A methionine sits on a loop of the target, a cyclase from Ignavibacteria, between a helical stretch rich in charged residues and a short strand. The binder is a nanobody built against this surface. Every structure and binding effect described here is a computational prediction, not a measurement.

Target sequence: MAHILIHHKLEDYKKWKPAFDAHQSERAANGSMGGKIFRNADDPNDLFVLLEINSIENAKKFVSSDSTREAMKNAGVIGMPEIYFVDEIAETAK

Starting nanobody: QVQLQESGGGLVQAGDSLRLSCTTSGSDILILADGWFRQAPGEEREFGASIWFGGFTNYADSVKGRFTISRDNAKNTVYLQMNSLKAEDTAVYYCAAQIFDESNSHRSKLYWGQGTQVTVSS

Predicted starting complex, target first:
């Protein structure tokens, strides 16, 4: 099980969300188990996306695939992507 | 040991062109994206251009139509062709790369070069 944390800027969140949702089948085909979407409280077009992928190998294929590149272009992702492969090491109590 | 090295900066006149280069060194790396940022004196670093794996390019509005980013995959080198330079393009230009590095505990992160000065006189 692998986790990727993606930080990227958008032209417009209203354009991004439908495009991200439309890419769901391709994410699932590359082993995505789902995730969470966060955004900078001070900038609605500055997103952090945490995805769970079933293997590190599939995560590498996902981030480097032509399908993902085209989805980011169609979603209006701009600037320089930051992509981190991270491990969940603990859950904290409240 | 991923390292980024910029070159090609210098002093030019308004209207001139310059080509910046940035070569990435390291073994067992996958470069997911390359980019150029710039920082003028007293300003925050700002995005200029990026080229993503497979050739998708992205530009800040301030440089669209004048700057072109390109990549030579065989040399792991990204270029910034800067045409019709203006005094306001004066800045330190930094290359950046999002790199997946299998040979080290950092699986993927953003790497930065040391910067190259571009000065455009009127």
């Amino acid at each position: 099980m692998a986790h990727i944390l993606i930080h990227h800027k958008l032209e417009d969140y209203k354009k991004w969300k439908p495009a991200f949702d439309a890419h769901q089948s391709e994410r699932a085909a590359n082993g995505s188990m789902g995730g969470k979407i966060f955004r900078n409280a001070d900038d609605p077009n500055d997103l952090f996306v945490l995805l769970e992928i079933n293997s590190i190998e599939n995560a590498k294929k996902f981030v480097s695939s032509d399908s993902t590149r085209e989805a980011m272009k169609n979603a209006g992702v701009i600037g320089m992507p930051e992509i981190y492969f991270v491990d969940e090491i603990a859950e904290t109590a409240k | 040991q991923v390292q980024l090295q910029e070159s090609g900066g210098g002093l030019v006149q308004a209207g001139d062109s310059l080509r910046l280069s940035c070569t990435t060194s390291g073994s067992d790396i996958l470069i997911l994206a390359d980019g150029w940022f710039r920082q003028a004196p007293g300003e925050e670093r700002e995005f200029g251009a990026s080229i993503w794996f497979g050739g998708f390019t992205n530009y800040a509005d301030s440089v669209k139509g004048r700057f072109t980013i390109s990549r030579d995959n065989a040399k792991n080198t990204v270029y910034l062709q800067m045409n019709s330079l203006k005094a306001e393009d004066t800045a330190v230009y930094y290359c950046a790369a999002q790199i997946f590095d299998e040979s080290n505990s950092h699986r993927s992160k953003l790497y930065w070069g040391q910067g190259t000065q571009v000065t455009v006189s009127s």

Numbering runs sequentially along each chain, not by an antibody scheme. The methionine is target M80, which the starting nanobody touches with A33, F37 and L110. Nanobody CDR2 faces the target's helical stretch and loop, while CDR3 lies along strand residues E82 to F85 and reaches K60. Each mutant is made from, and compared with, the incumbent, meaning the best design so far. All replacements are in the nanobody.

## Mutant 1: positions 52, 98 and 109

Is the interaction with the target likely to be reinforced by W52->F + Q98->E + K109->I? No, it is likely much undermined, and no reliable complex emerges. In the incumbent, W52 rests on target M72, V77 and P81, Q98 hydrogen-bonds to the backbone of target I83, and K109 touches target Y84. Phenylalanine covers less surface, and glutamate puts a charge beside target E82 while giving up the amide's donor group. Either could be costly.

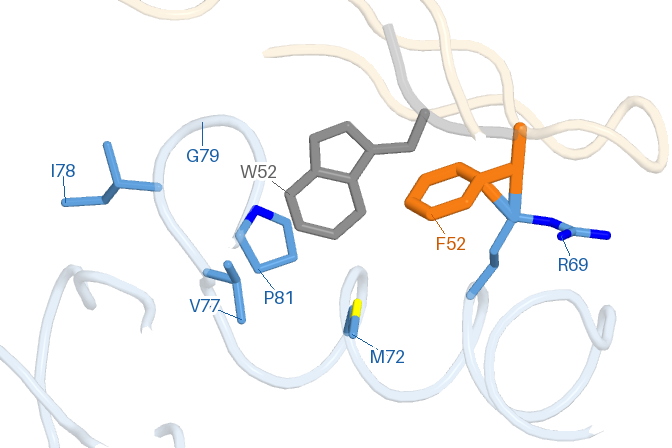
W52->F near target M72, V77 and P81, with the old side chain gray, the new one orange and target residues blue. Here and below, any dashes link polar atoms that lie close in one sampled model; the description keeps to bonds found in a majority of the models.

## Mutant 2: position 33

Is the A33->I variant an improvement over the incumbent? No, it is a predicted step backward. A33 in CDR1 fits against target M80 and P81, and with isoleucine the binding mode becomes uncertain. In this setting there may be too little room for a branched side chain.

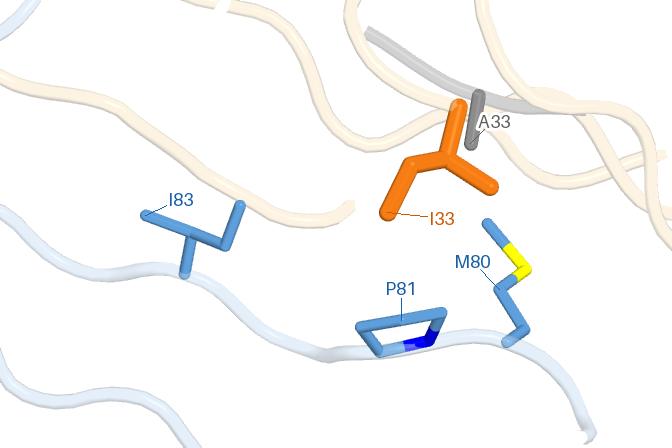
A33->I beside target M80, P81 and I83.

## Mutant 3: positions 53 and 58

Would F53->D + N58->T make a stronger or a weaker candidate? Stronger, the model suggests. In CDR2, F53's contact with target S64 gives way to a hydrogen bond from the D53 backbone to target R69, an arginine that may also welcome a nearby acid. T58, like the asparagine, touches target I78 and bonds to the G79 backbone. Nanobody L32 loses target V63. The pair shares the credit and is carried forward.

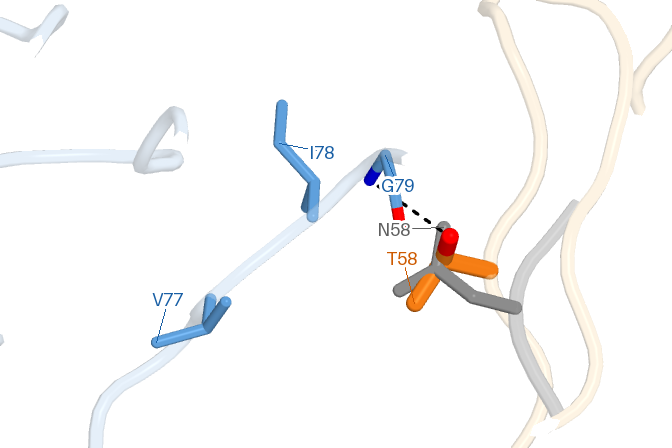
N58->T beside target V77, I78 and G79.

## Mutant 4: positions 56, 58 and 98

Is F56->E + T58->S + Q98->I likely to reinforce binding? No, it likely undermines it severely, leaving no dependable docking. The mutant removes the ring lying against target K73, the threonine methyl near target I78, and the amide that bonds to the target I83 backbone. Isoleucine's side chain cannot make that bond, though the three losses cannot be separated.

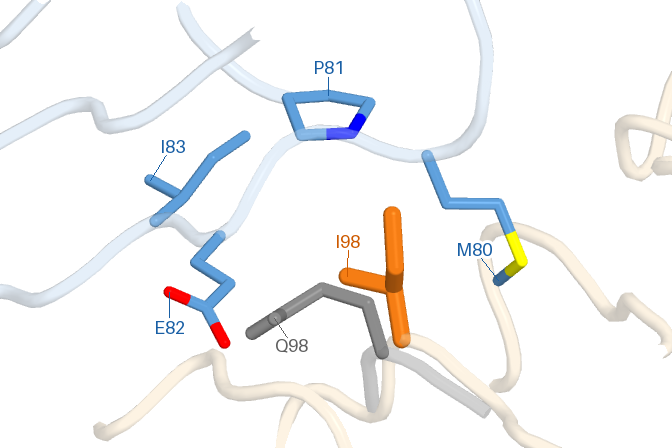
Q98->I beside target residues M80 to I83.

## Mutant 5: position 108

Does S108->D improve on the incumbent? No, it is a computed setback. S108 in CDR3 bonds to the backbone of target I83 and touches F85. Aspartate keeps F85 and forms a salt bridge with target K60, which the backbone of nanobody D101 now also engages. However, the I83 bond goes, as does Q98's packing on that residue. The new charge pair apparently cannot repay a looser hold on the strand.

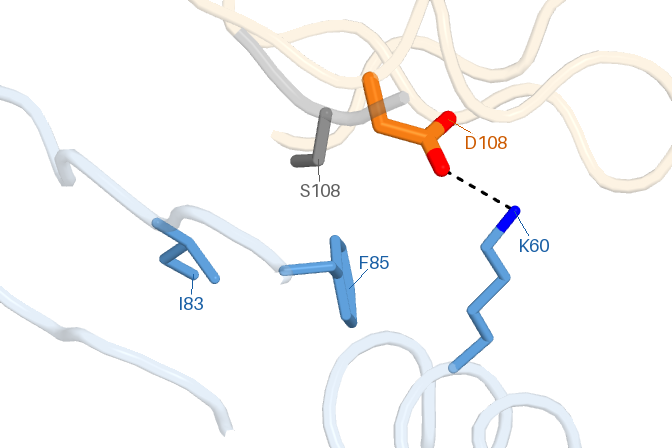
S108->D with target K60, I83 and F85.

## Mutant 6: position 100

Would F100->Q be a stronger or a weaker candidate? Stronger, by prediction, and it becomes the incumbent. Both side chains at this CDR3 position lie against target K60 and F85, so the contacts do not explain the gain. A flexible, polar side chain may simply suit the lysine's surroundings better than a ring.

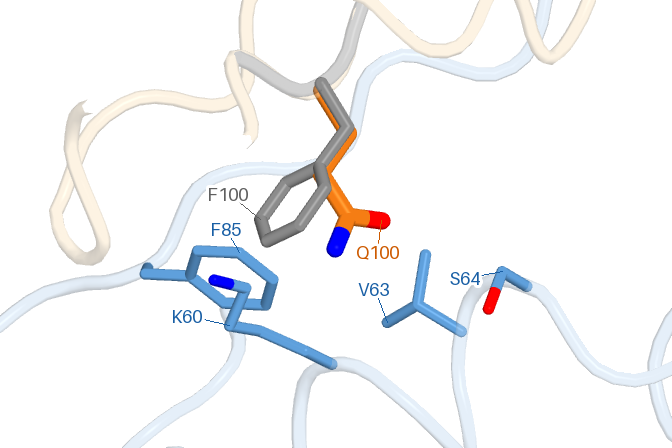
F100->Q with target K60, V63, S64 and F85.

## Mutant 7: positions 58, 98 and 108

Is the interaction likely to be reinforced by T58->N + Q98->L + S108->I? No, it is likely greatly undermined, with no trustworthy pose. Asparagine at 58 makes the same contacts as threonine in the starting design, so suspicion falls on CDR3. There Q98 and S108 both bond to the target I83 backbone, and two hydrocarbon side chains could leave that strand edge without partners.

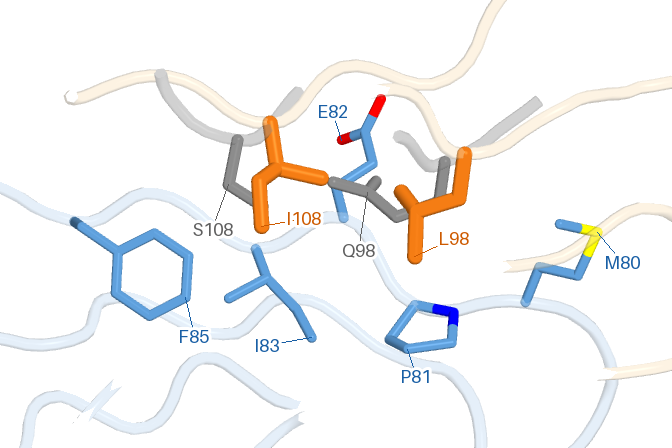
S108->I and Q98->L along target residues M80 to I83 and F85.

## Mutant 8: positions 98 and 107

Is Q98->L + R107->D an improvement? No, it is a long step backward in the prediction, and the complex is unresolved. Nanobody R107 only grazes target F85, whereas Q98 lies on target E82 and I83 and bonds to the latter's backbone. Losing the glutamine is the likelier cause, although reversing the charge at 107 may contribute.

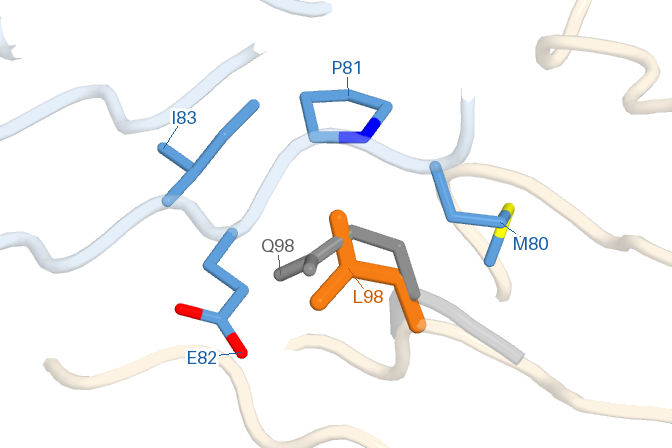
Q98->L beside target M80, P81, E82 and I83.

## Mutant 9: position 100 again

Would Q100->Y give a stronger or a weaker candidate? Weaker, it seems from the model. Tyrosine touches the same target K60 and F85, while nanobody L32 trades target S64 for V63 and I83. These contacts offer no clear cause. Still, both phenylalanine and tyrosine trail glutamine, which suggests that an aromatic ring fits poorly here.

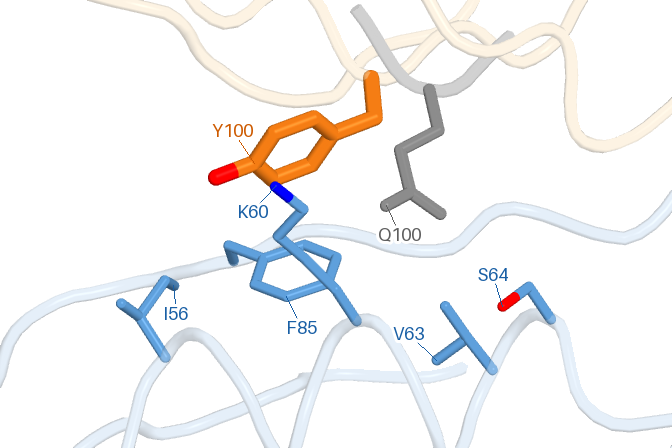
Q100->Y with target K60, V63, S64 and F85.

## Mutant 10: positions 33, 107 and 110

Is A33->I + R107->D + L110->N likely to reinforce the interaction? No, it likely undermines it. The nanobody shifts, and D107 forms a salt bridge with target K60. I33 and N110 keep target M80 but release P81 and E82 respectively. Nanobody F47, W52 and A96 gain contacts with target I78, K73 and M80. CDR2, however, loses hydrogen bonds from W52 to the target G79 backbone and from D53 to target R69, which may outweigh the gains.

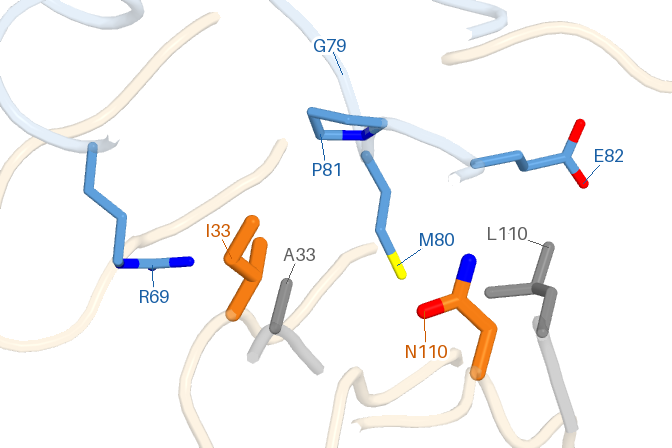
A33->I and L110->N with target R69 and residues G79 to E82.

## Mutant 11: positions 54, 98 and 110

Does G54->D + Q98->L + L110->N improve on the incumbent? No, the predicted decline is steep, and no convincing pose remains. G54 in CDR2 merely brushes target R69, and L110 covers target M80 and E82. Both become polar while position 98 loses its bond to the target strand. That loss, shared with earlier mutants, is again a plausible cause.

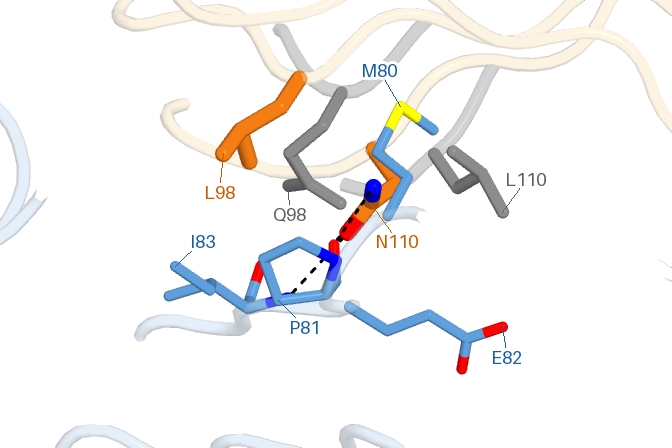
Q98->L and L110->N beside target residues M80 to I83.

## Mutant 12: position 108 again

Would S108->P be a stronger or a weaker candidate? Far weaker, by computation, with no settled binding mode. Serine bonds to the target I83 backbone and touches F85. Proline has neither a hydroxyl nor a backbone NH, and its ring restricts the chain, so it may distort CDR3 where it meets the strand.

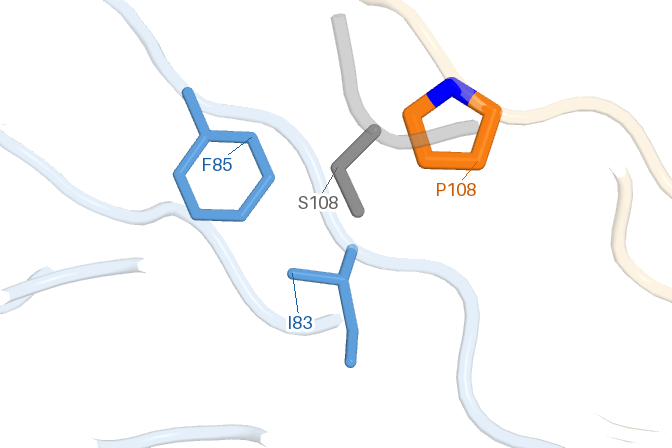
S108->P next to target I83 and F85.

## Mutant 13: positions 33, 54 and 110

Is binding likely to be reinforced by A33->I + G54->D + L110->N? Yes, likely reinforced, and all three are carried forward. D54 forms a salt bridge with target K73, despite lying near the like charge of E70. I33 sits on target M80, and N110 hydrogen-bonds to target E82. The pose shifts: nanobody W52 leaves target M72 and V77 for K73, while F47 gains target I78 and A96 gains M80.

Mutant 10 differs only in carrying R107->D instead of G54->D, so the K73 pairing may be what makes this arrangement pay. The cost of A33->I evidently depends on its company.

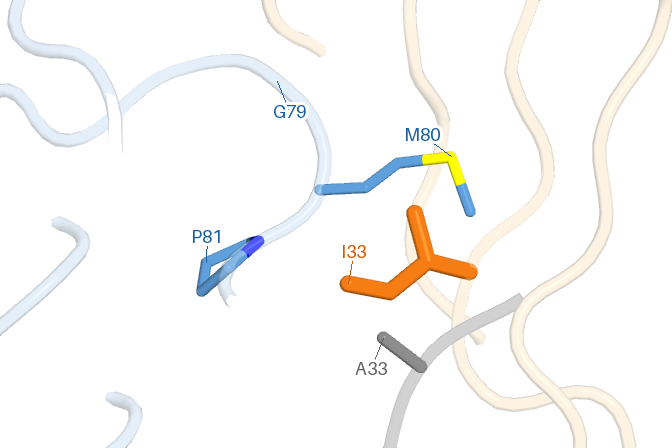
A33->I with target G79, M80 and P81.

## Mutant 14: positions 58, 98 and 107

Is T58->S + Q98->L + R107->D an improvement? No, it is a large modelled step backward. S58 scarcely reaches target I78 and G79, where threonine packs and bonds. In the incumbent, Q98 now bonds to the backbone of target P81, while L98 only rests against I83. D107 pairs with target K60 and N110 picks up the P81 backbone, but these apparently cannot offset the loosening at 58 and 98.

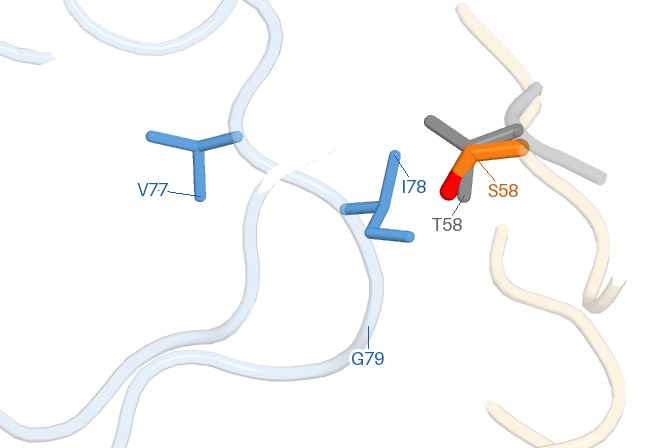
T58->S beside target V77, I78 and G79.

## Mutant 15: positions 35, 50 and 58

Would G35->Q + S50->P + T58->A make a stronger or a weaker candidate? Much weaker, it is predicted, and the docking is unreliable. Nanobody S50 and T58 both bond to the backbone of target G79, and the replacements remove both hydroxyls. Proline may also strain the nanobody's own strand, and glutamine adds bulk where G35 just brushes target M80.

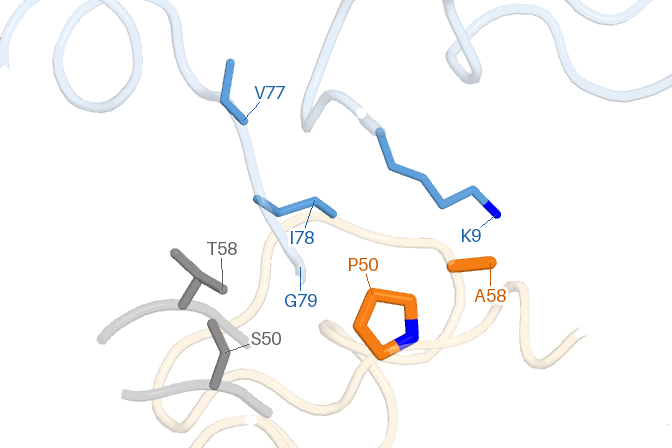
T58->A and S50->P, laid onto the earlier design's pose, near target V77, I78 and G79.

## Mutant 16: positions 106, 107 and 108

Is the interaction likely to be reinforced by H106->G + R107->D + S108->I? Yes, likely reinforced, and this mutant becomes the incumbent. Glycine largely gives up H106's contacts with target K60 and F85. D107 leaves F85 to form a salt bridge with K60, and I108 covers F85 instead. Nanobody L32 also gains target R69, and W52 regains M72 while losing P81.

Since the pose has shifted, S108 has had no steady target contact, so isoleucine probably costs less here than in mutant 7. No single replacement can claim the gain.

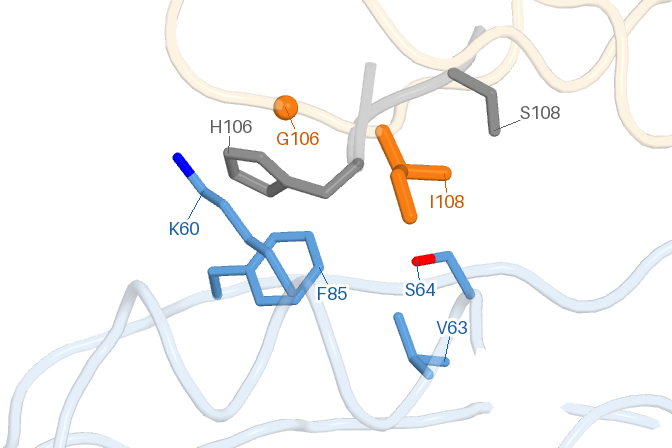
H106->G and S108->I with target K60, V63, S64 and F85.

## Mutant 17: positions 50 and 52

Does S50->L + W52->L improve on the incumbent? No, it falls far behind in the prediction. L50 touches target I78 and G79 but loses the backbone hydrogen bond. W52 spans target R69, M72 and K73, whereas leucine reaches only K73. Nanobody L32 and D53 lose their hold on R69 too, suggesting that the broad ring helps seat its neighbours against the helix.

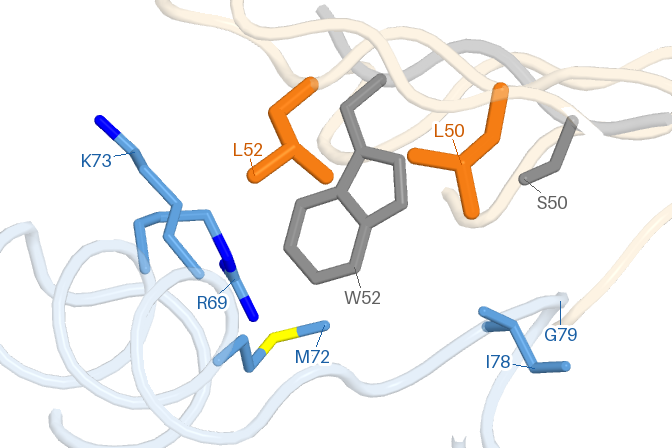
W52->L and S50->L with target R69, M72, K73, I78 and G79.

## Mutant 18: positions 50 and 106

Would S50->A + G106->T be a stronger or a weaker candidate? Weaker, the model indicates. Alanine still touches target G79 but lacks the hydroxyl to bond with its backbone. T106 makes fuller contact with target K60 than glycine does. The missing bond is the more evident cost, though threonine may also stiffen CDR3.

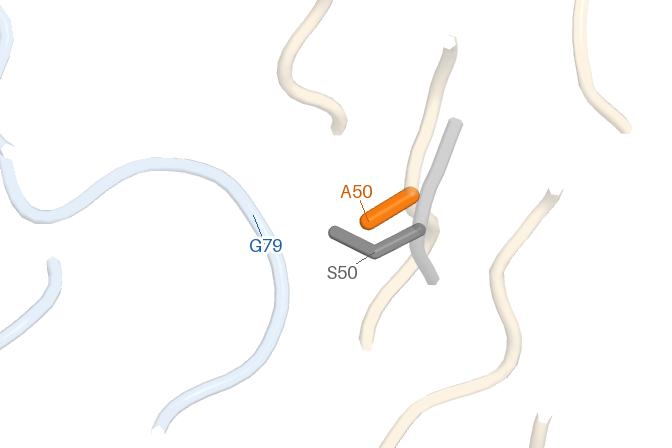
S50->A next to target G79.

## What the target asks of a binder

The best design is mutant 16, predicted to bind far better than the start and with a confidently modelled interface. It carries A33->I + F53->D + G54->D + N58->T + F100->Q + H106->G + R107->D + S108->I + L110->N.

Final nanobody: QVQLQESGGGLVQAGDSLRLSCTTSGSDILILIDGWFRQAPGEEREFGASIWDDGFTTYADSVKGRFTISRDNAKNTVYLQMNSLKAEDTAVYYCAAQIQDESNSGDIKNYWGQGTQVTVSS

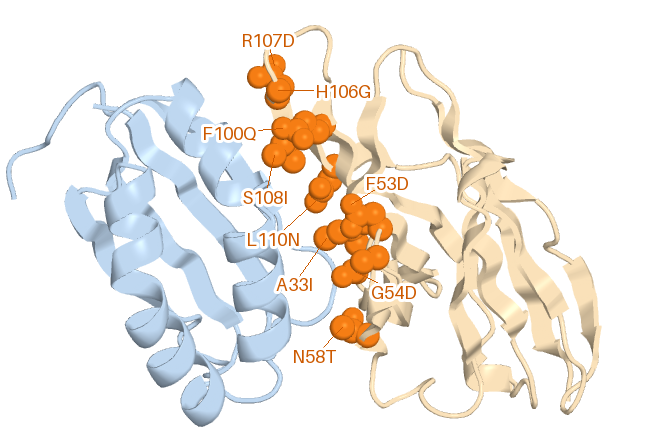
The final complex, with the target pale blue, the nanobody pale orange and side chains that differ from the start as orange spheres.

The predictions favor a binder that surrounds target M80, here with I33, F37, A96, Q98 and N110, and supplies hydrogen-bond partners to the backbone on either side. Small hydroxyl side chains, S50 and T58, serve target G79, and the amides Q98 and N110 serve target P81. Every mutant lacking Q98 fares far worse, although none replaces it alone.

Against the helices, the predictions favor a broad aromatic at nanobody position 52 and acids at 53, 54 and 107, paired with target R69, K73 and K60. In the final pose, a hydrophobic side chain at 108 covers target F85.

They disfavor aromatic rings at 100, proline or aspartate at 108, and mutants that shrink W52 or strip the hydrogen-bonding groups from 50, 58 or 98. Above all, they discourage gaining a salt bridge or extra packing at the price of a bond to the target's backbone.